# A helical minibinder against FlbT

## The starting design and its site

The starting design is a 64-residue, three-helix minibinder that lies across a largely helical surface of FlbT, a flagellar biosynthesis repressor from Alphaproteobacteria. All structures and outcomes here are computed, not measured, so real binding may differ.

Target sequence: MPLKLSLKPGETFVVNGAVVRNGDRRGVLLLENRARVLREKDILRPNEATTQAGRTYFAIMQMYLLGEVDGPAYAQTAEALAGLLAACDCDEDRDAVLEISADVASSSLYRALSRCRKLMMADARGAE

Starting binder sequence: VEELLRELKQALREGRVPEMSREFARRAAEFYREGGREAGALHRVAAFVAEILRQYAERKRAQQ

Predicted complex (target, then binder):
Amino acid sequence: MPLKLSLKPGETFVVNGAVVRNGDRRGVLLLENRARVLREKDILRPNEATTQAGRTYFAIMQMYLLGEVDGPAYAQTAEALAGLLAACDCDEDRDAVLEISADVASSSLYRALSRCRKLMMADARGAE
Amino acid sequence: VEELLRELKQALREGRVPEMSREFARRAAEFYREGGREAGALHRVAAFVAEILRQYAERKRAQQ
């Protein structure tokens, strides 16, 4: 099933590790095969990765964008997950971290990112 | 994979982290030797989790 991407002028996204920027006109792309896609709003910038959950999200994002399964980003992700696990205050958060870990190991990286985003948003809510 | 995850969650609640890290490392070796698609996936999960638990235990010891 092809993935349809509707692109605004100048919109940036990532596909299979390549950073792509749309030109001056609105466009539509059909991805005929599976690809690792992140829209610009889902990309976490390095200066935004300031909490344990944010640093973990960033590490998983790097794995996803690079397509790595056992490289340097994989090692950094393990380190980040251990730190995040140690920082959890309740069993539900620890369960979530273990679920993220299993997703990473199973190469279900987009789902891992989605789960990690929930923890990151919960941290932001608690900080207010 | 679900069964491994359930075991992990229970072990973490019980504080059996060093033991479970070693157990998952052992299981990872077993899955590697079995081969195949399903065993390969279990190997990757067990190995990754064993490493996470090992580092987690180190962090807890450093906290004194």
């Amino acid at each position: 099933m092809p993935l349809k991407l509707s692109l605004k002028p100048g919109e940036t996204f990532v596909v299979n590790g390549a950073v792509v920027r749309n030109g001056d006109r609105r466009g539509v792309l059909l991805l005929e095969n599976r690809a690792r896609v992140l829209r610009e709003k889902d990309i976490l910038r390095p200066n935004e990765a300031t909490t344990q959950a944010g640093r973990t999200y960033f590490a998983i994002m790097q794995m996803y964008l690079l397509g790595e399964v056992d490289g340097p980003a994989y090692a950094q992700t393990a380190e980040a997950l251990a730190g995040l696990l140690a920082a959890c205050d309740c069993d539900e958060d620890r369960d979530a971290v273990l679920e993220i870990s299993a997703d990473v190991a199973s190469s279900s990286l987009y789902r891992a990112l989605s789960r990690c985003r929930k923890l990151m948003m919960a941290d932001a809510r608690g900080a207010e | 994979v679900e069964e491994l995850l359930r075991e992990l969650k229970q072990a973490l609640r019980e504080g059996r982290v060093p033991e479970m890290s070693r157990e998952f490392a052992r299981r990872a070796a077993e899955f590697y030797r079995e081969g195949g698609r399903e065993a390969g996936a279990l190997h990757r999960v067990a190995a990754f989790v064993a490493e996470i638990l090992r580092q987690y235990a180190e962090r807890k010891r450093a906290q004194q």

On binder helix 1, Leu5 and Leu12 flank the target's Leu98, while Lys9 and Arg13 form salt bridges with its acidic patch of Asp91, Asp95 and Glu99. Helix 3 lays Val45, Phe48, Ile52, Tyr56 and Arg59 along a mostly nonpolar strip of the target, running from Tyr74 and Ala105 to Ala86.

## The ends of the nonpolar strip

The first design combines A46Y and F48Y, and it far outperforms the start in silico. Binder Tyr48 gives up the phenylalanine's contacts with target Leu81 and Ser101 but hydrogen-bonds to the backbone of Tyr74 and Ala78. Binder position 46 has no steady target contact before or after, yet neither substitution can be credited alone. Both carry forward in the current lead.

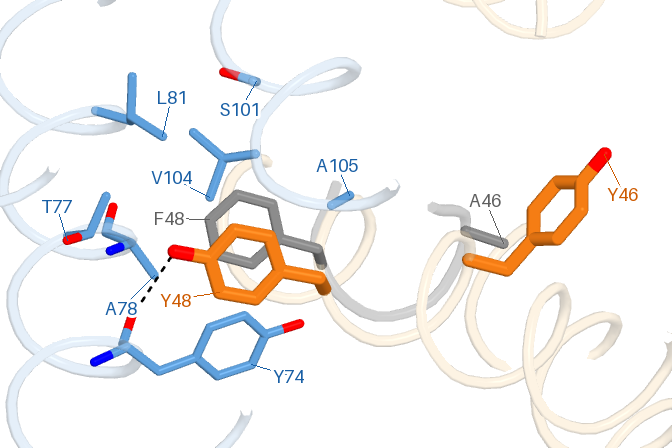
F48Y and A46Y with target Tyr74, Ala78 and Val104, showing old side chains in gray, new ones in orange and target residues in blue. These views use one predicted model apiece and draw its polar contacts as dashes; the text follows the consensus of the predictions, so the two can differ.

Adding L8G and R59I improves predicted binding again. Binder Ile59 rests against target Ala82 and Ala86, where arginine met Gly83 and Ala86, and a compact hydrocarbon plausibly suits those methyl groups. Binder position 8 only grazes target Leu98 either way. Elsewhere, binder Arg44 gains contact with target Tyr74 and a hydrogen bond to the Ala105 backbone. This design becomes the current lead.

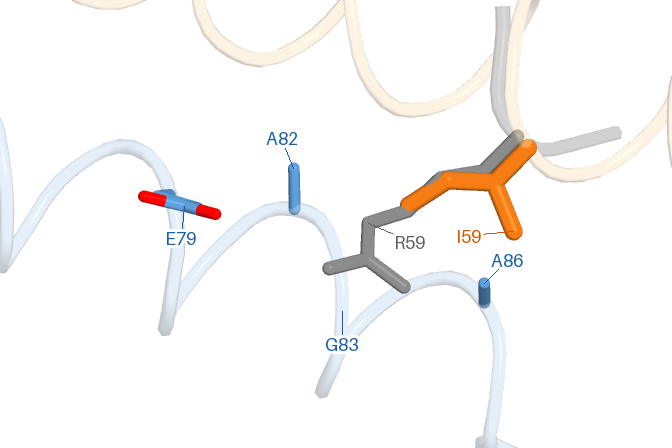
R59I beside target Ala82, Gly83 and Ala86.

## Helix 1 and the acidic patch

With K9A and L12F, the modelled interaction gets much weaker. Binder Ala9 cannot replace the lysine's packing against target Asp95 or its salt bridge to Glu99, while Phe12 keeps the leucine's contacts and adds target Arg94. Binder Arg13 also loses target Asp91. Poorer coverage of the acidic patch is a likely cause.

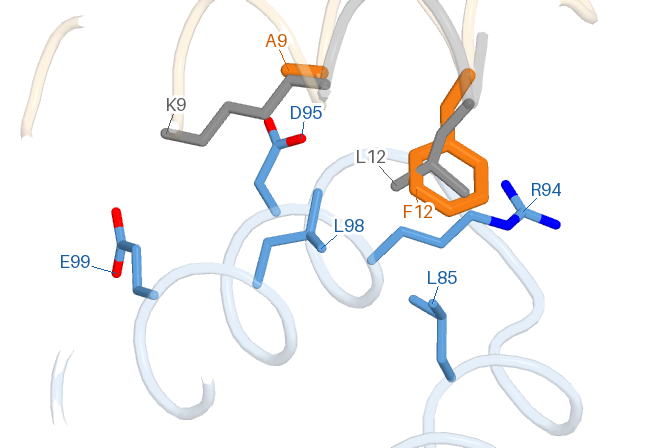
L12F and K9A facing target Leu85, Asp95, Leu98 and Glu99.

The design carrying L5H and K60F underperforms badly in silico. In the current lead, binder Leu5 lies against target Leu98 and Glu99, and Lys60 against target Ala86. The variant cannot be placed reliably, so there are no new contacts to show which substitution is responsible.

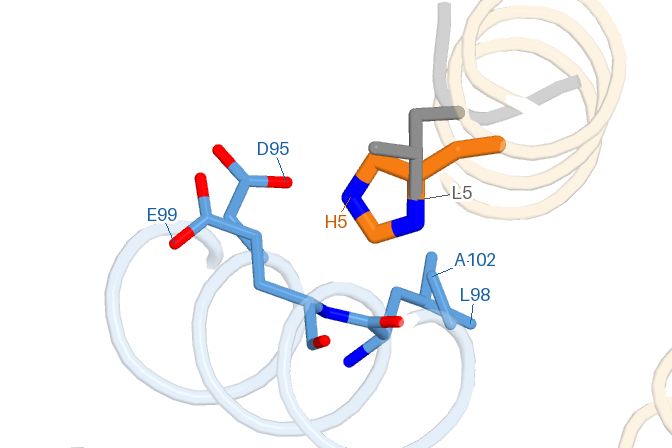
L5H near target Leu98, Glu99 and Ala102.

Pairing L5I with L12F leaves predicted binding essentially unchanged, and the current lead stays. Binder Ile5 keeps target Leu98 and Glu99, and Phe12 again reaches target Arg94. Since the ring is tolerated here, even without the salt bridge from binder Arg13 to target Asp91, K9A is the likelier source of the earlier drop.

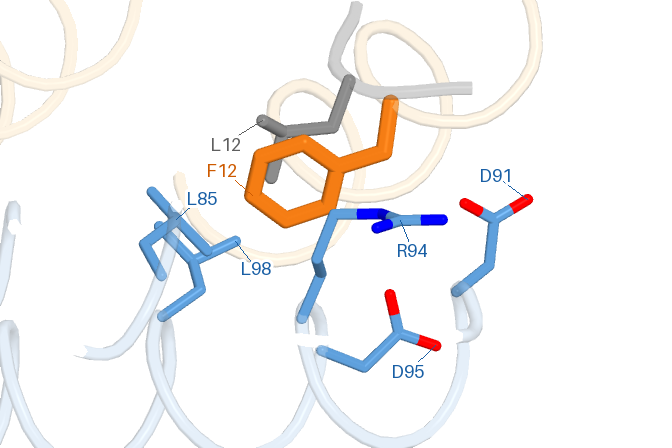
L12F among target Leu85, Arg94 and Leu98.

## Helix 3 near the target's Tyr74

Y48F with I59L performs on a par with the current lead in silico and is not kept. Binder Phe48 trades the hydroxyl's hydrogen bonds for contact with target Thr77, Leu81 and Ser101, and binder Arg44 loses its hydrogen bonds to the target backbone. Leu59 covers the same target alanines as isoleucine. Wider packing may offset the lost polar contacts.

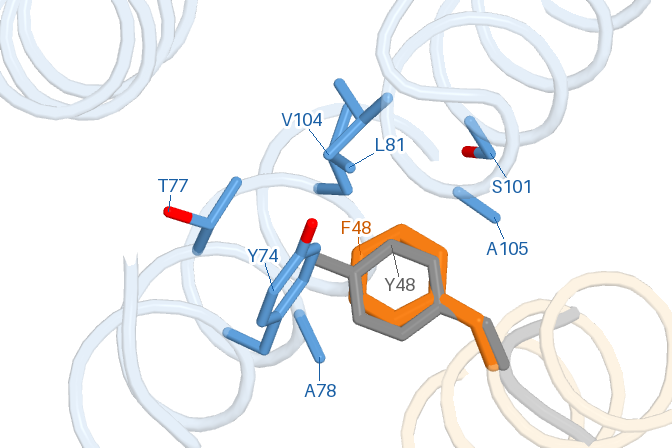
Y48F surrounded by target Tyr74, Thr77, Leu81 and Ser101.

When Y48F comes with I52V instead, the modelled interaction again holds level. Binder Phe48 makes the same trade, while the shorter Val52 loses target Ser101 but keeps Ala78, Leu81 and Ala82. A slightly smaller branched hydrocarbon appears adequate, though neither substitution carries forward.

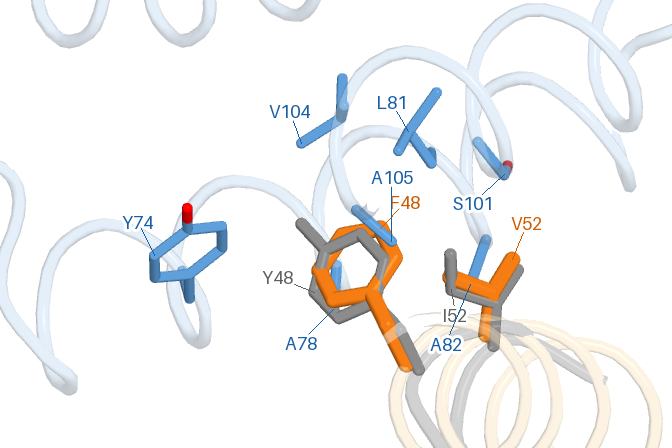
Y48F and I52V against target Ala78, Leu81, Ala82 and Ser101.

## The polar rim

Predicted binding is about the same after K9R and Y32F. Binder Arg9 stays against target Asp95 but lacks the lysine's salt bridge to Glu99, which suggests that this particular pairing is dispensable. Position 32, on binder helix 2, makes no lasting target contact with either ring.

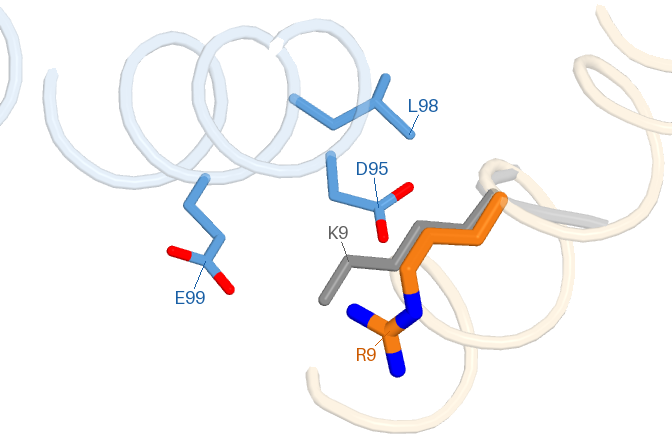
K9R next to target Asp95, Leu98 and Glu99.

Q10R and Q55R together match the current lead in silico without displacing it. Binder position 10 stays off the target. Gln55 only brushes the target's Ala78, Glu79 and Ala82, whereas Arg55 settles against Ala82, but its charge finds no salt bridge with Glu79.

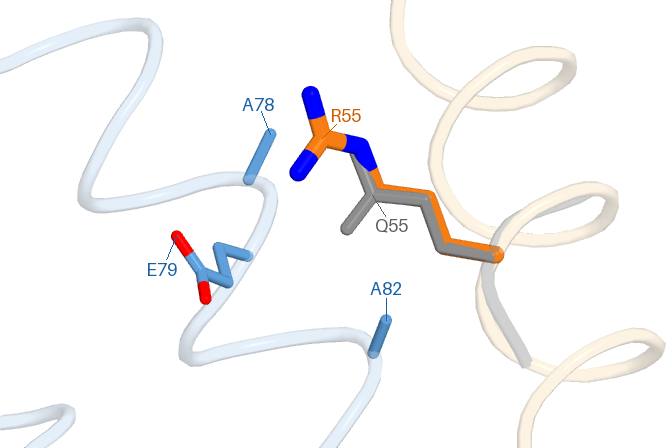
Q55R beside target Ala78, Glu79 and Ala82.

## The middle of the strip and its flanks

I52T with L53K sharply reduces predicted binding. In the current lead, binder Ile52 sits among target Ala78, Leu81, Ala82 and Ser101, and Leu53 lightly touches target Leu85 and Leu98. No dependable placement emerges for the variant. Burying a hydroxyl and a charge in such nonpolar surroundings is probably costly, although their effects cannot be separated.

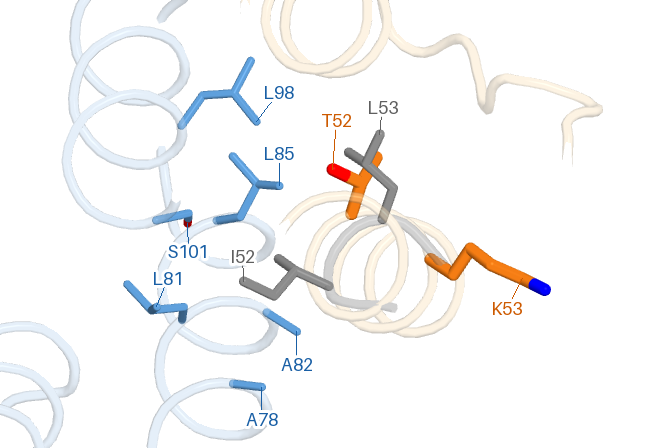
I52T and L53K laid onto the current lead's pose, near target Leu81, Leu85 and Leu98.

Combining K9R and Y48F makes no appreciable difference to the modelled interaction. Binder Arg9 again keeps target Asp95 and loses Glu99, and Phe48 exchanges hydrogen bonds for broader packing. These conservative substitutions appear compatible, but neither is adopted.

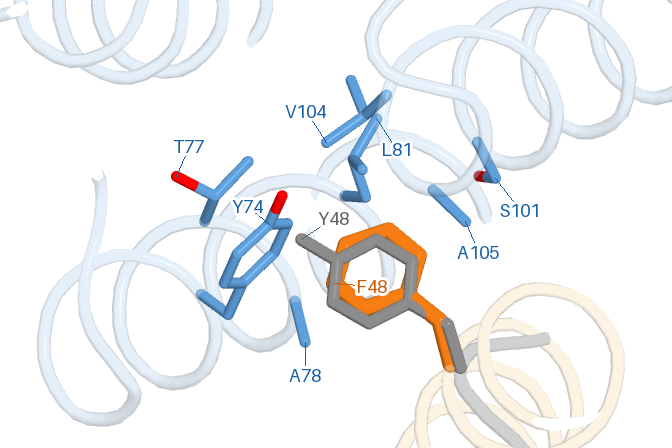
Y48F with target Tyr74, Ala78, Val104 and Ala105.

The design with Y56R and I59F falls far behind the current lead in silico. It removes the binder ring that covers target Leu85 and Ala86 and enlarges the side chain facing Ala82 and Ala86. Its position on the target is too uncertain to read contacts from. Charge on a nonpolar patch, crowding or both could be responsible.

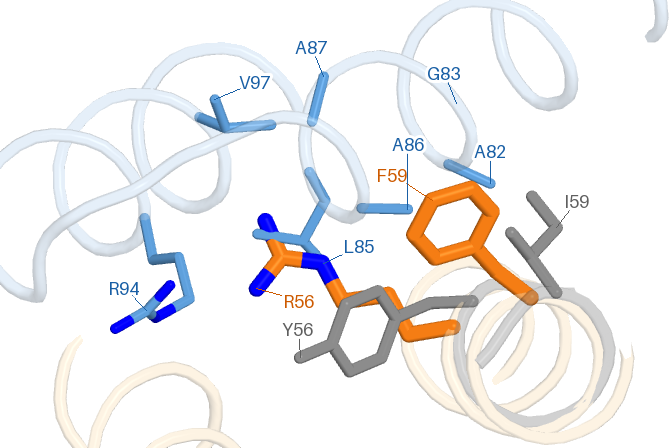
Y56R and I59F superimposed on the current lead's pose, by target Ala82, Leu85 and Ala86.

After R13N and K60L, predicted binding is effectively unchanged and the current lead stands. Binder Asn13 still touches target Asp91 but loses the arginine's salt bridges to Asp91 and Asp95, and Leu60 gives up the lysine's contact with target Ala86. These interactions seem to add little, perhaps because water competes for charges at the edge.

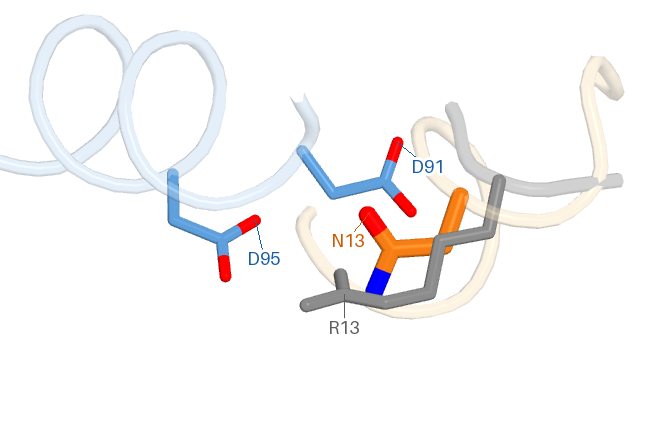
R13N opposite target Asp91 and Asp95.

I52Y and I59V make the modelled interaction far weaker. Binder Tyr52 retains the isoleucine's partners, adds target Leu98 and hydrogen-bonds to Ser101, while Val59 loses target Ala82 and scarcely reaches Ala86. The contacts alone do not explain so large a drop. The ring may be too bulky for its site, or the valine too short.

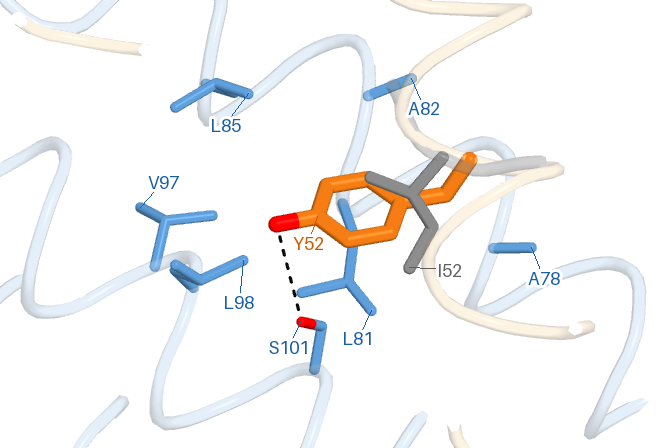
I52Y among target Leu81, Ala82, Leu98 and Ser101.

A design pairing Y48F with L53H underperforms in silico. Binder Phe48 again swaps hydrogen bonds for packing, and His53 presses against target Leu98, which leucine only skimmed. Because Y48F is tolerated in its other pairings, the polar histidine is the more probable cause.

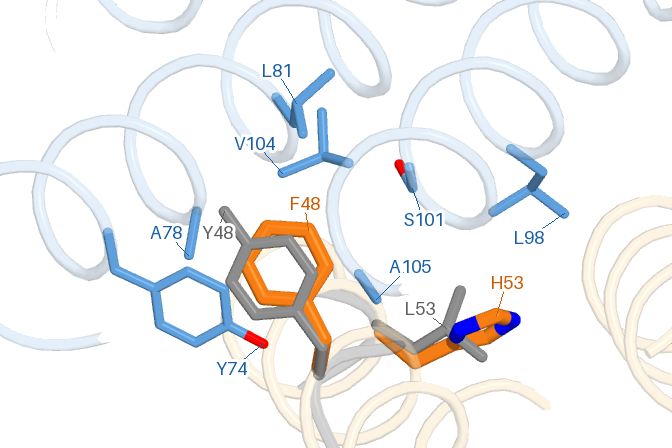
Y48F and L53H with target Tyr74, Leu81 and Leu98.

## Beyond the contact surface

E14R and G40L leave predicted binding about where it was. Neither binder position contacts the target steadily before or after, which is consistent with tolerance of a reversed charge and added bulk.

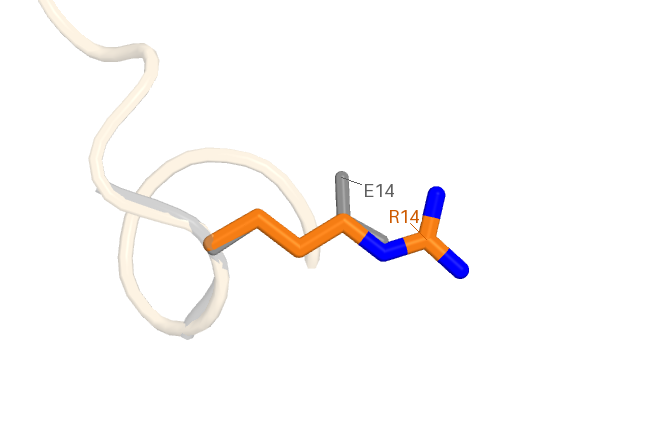
E14R, with no target residue near enough to be drawn.

## The whole interface

The best design overall carries L8G, A46Y, F48Y and R59I. It far outperforms the start in silico, and its interface is predicted with confidence.

Final binder sequence: VEELLREGKQALREGRVPEMSREFARRAAEFYREGGREAGALHRVYAYVAEILRQYAEIKRAQQ

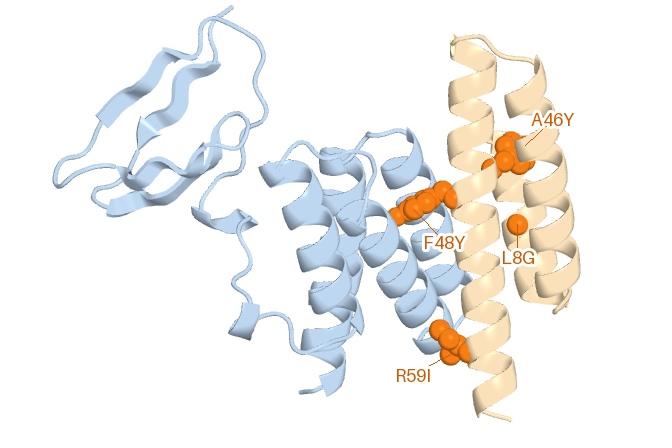
The final complex, with the target in pale blue, the binder in pale orange and side chains that differ from the start as orange spheres.

The predictions favor a binder whose helix 3 covers the target's nonpolar strip with well-sized side chains: tyrosine or phenylalanine at 48, isoleucine or valine at 52, tyrosine at 56, and isoleucine or leucine at 59. On helix 1, they favor hydrophobic residues at 5 and 12 around target Leu98, and lysine or arginine at 9 beside target Asp95. Binder Tyr46 and Gly8 belong to the best design, but their individual roles are unresolved.

The substitutions to avoid, inferred from paired changes, are polar or charged residues at binder positions 5, 52, 53 and 56, alanine at 9, and a bulky ring at 52 together with a shorter residue at 59. Overall, the predictions favor a close nonpolar fit more than any single hydrogen bond or salt bridge.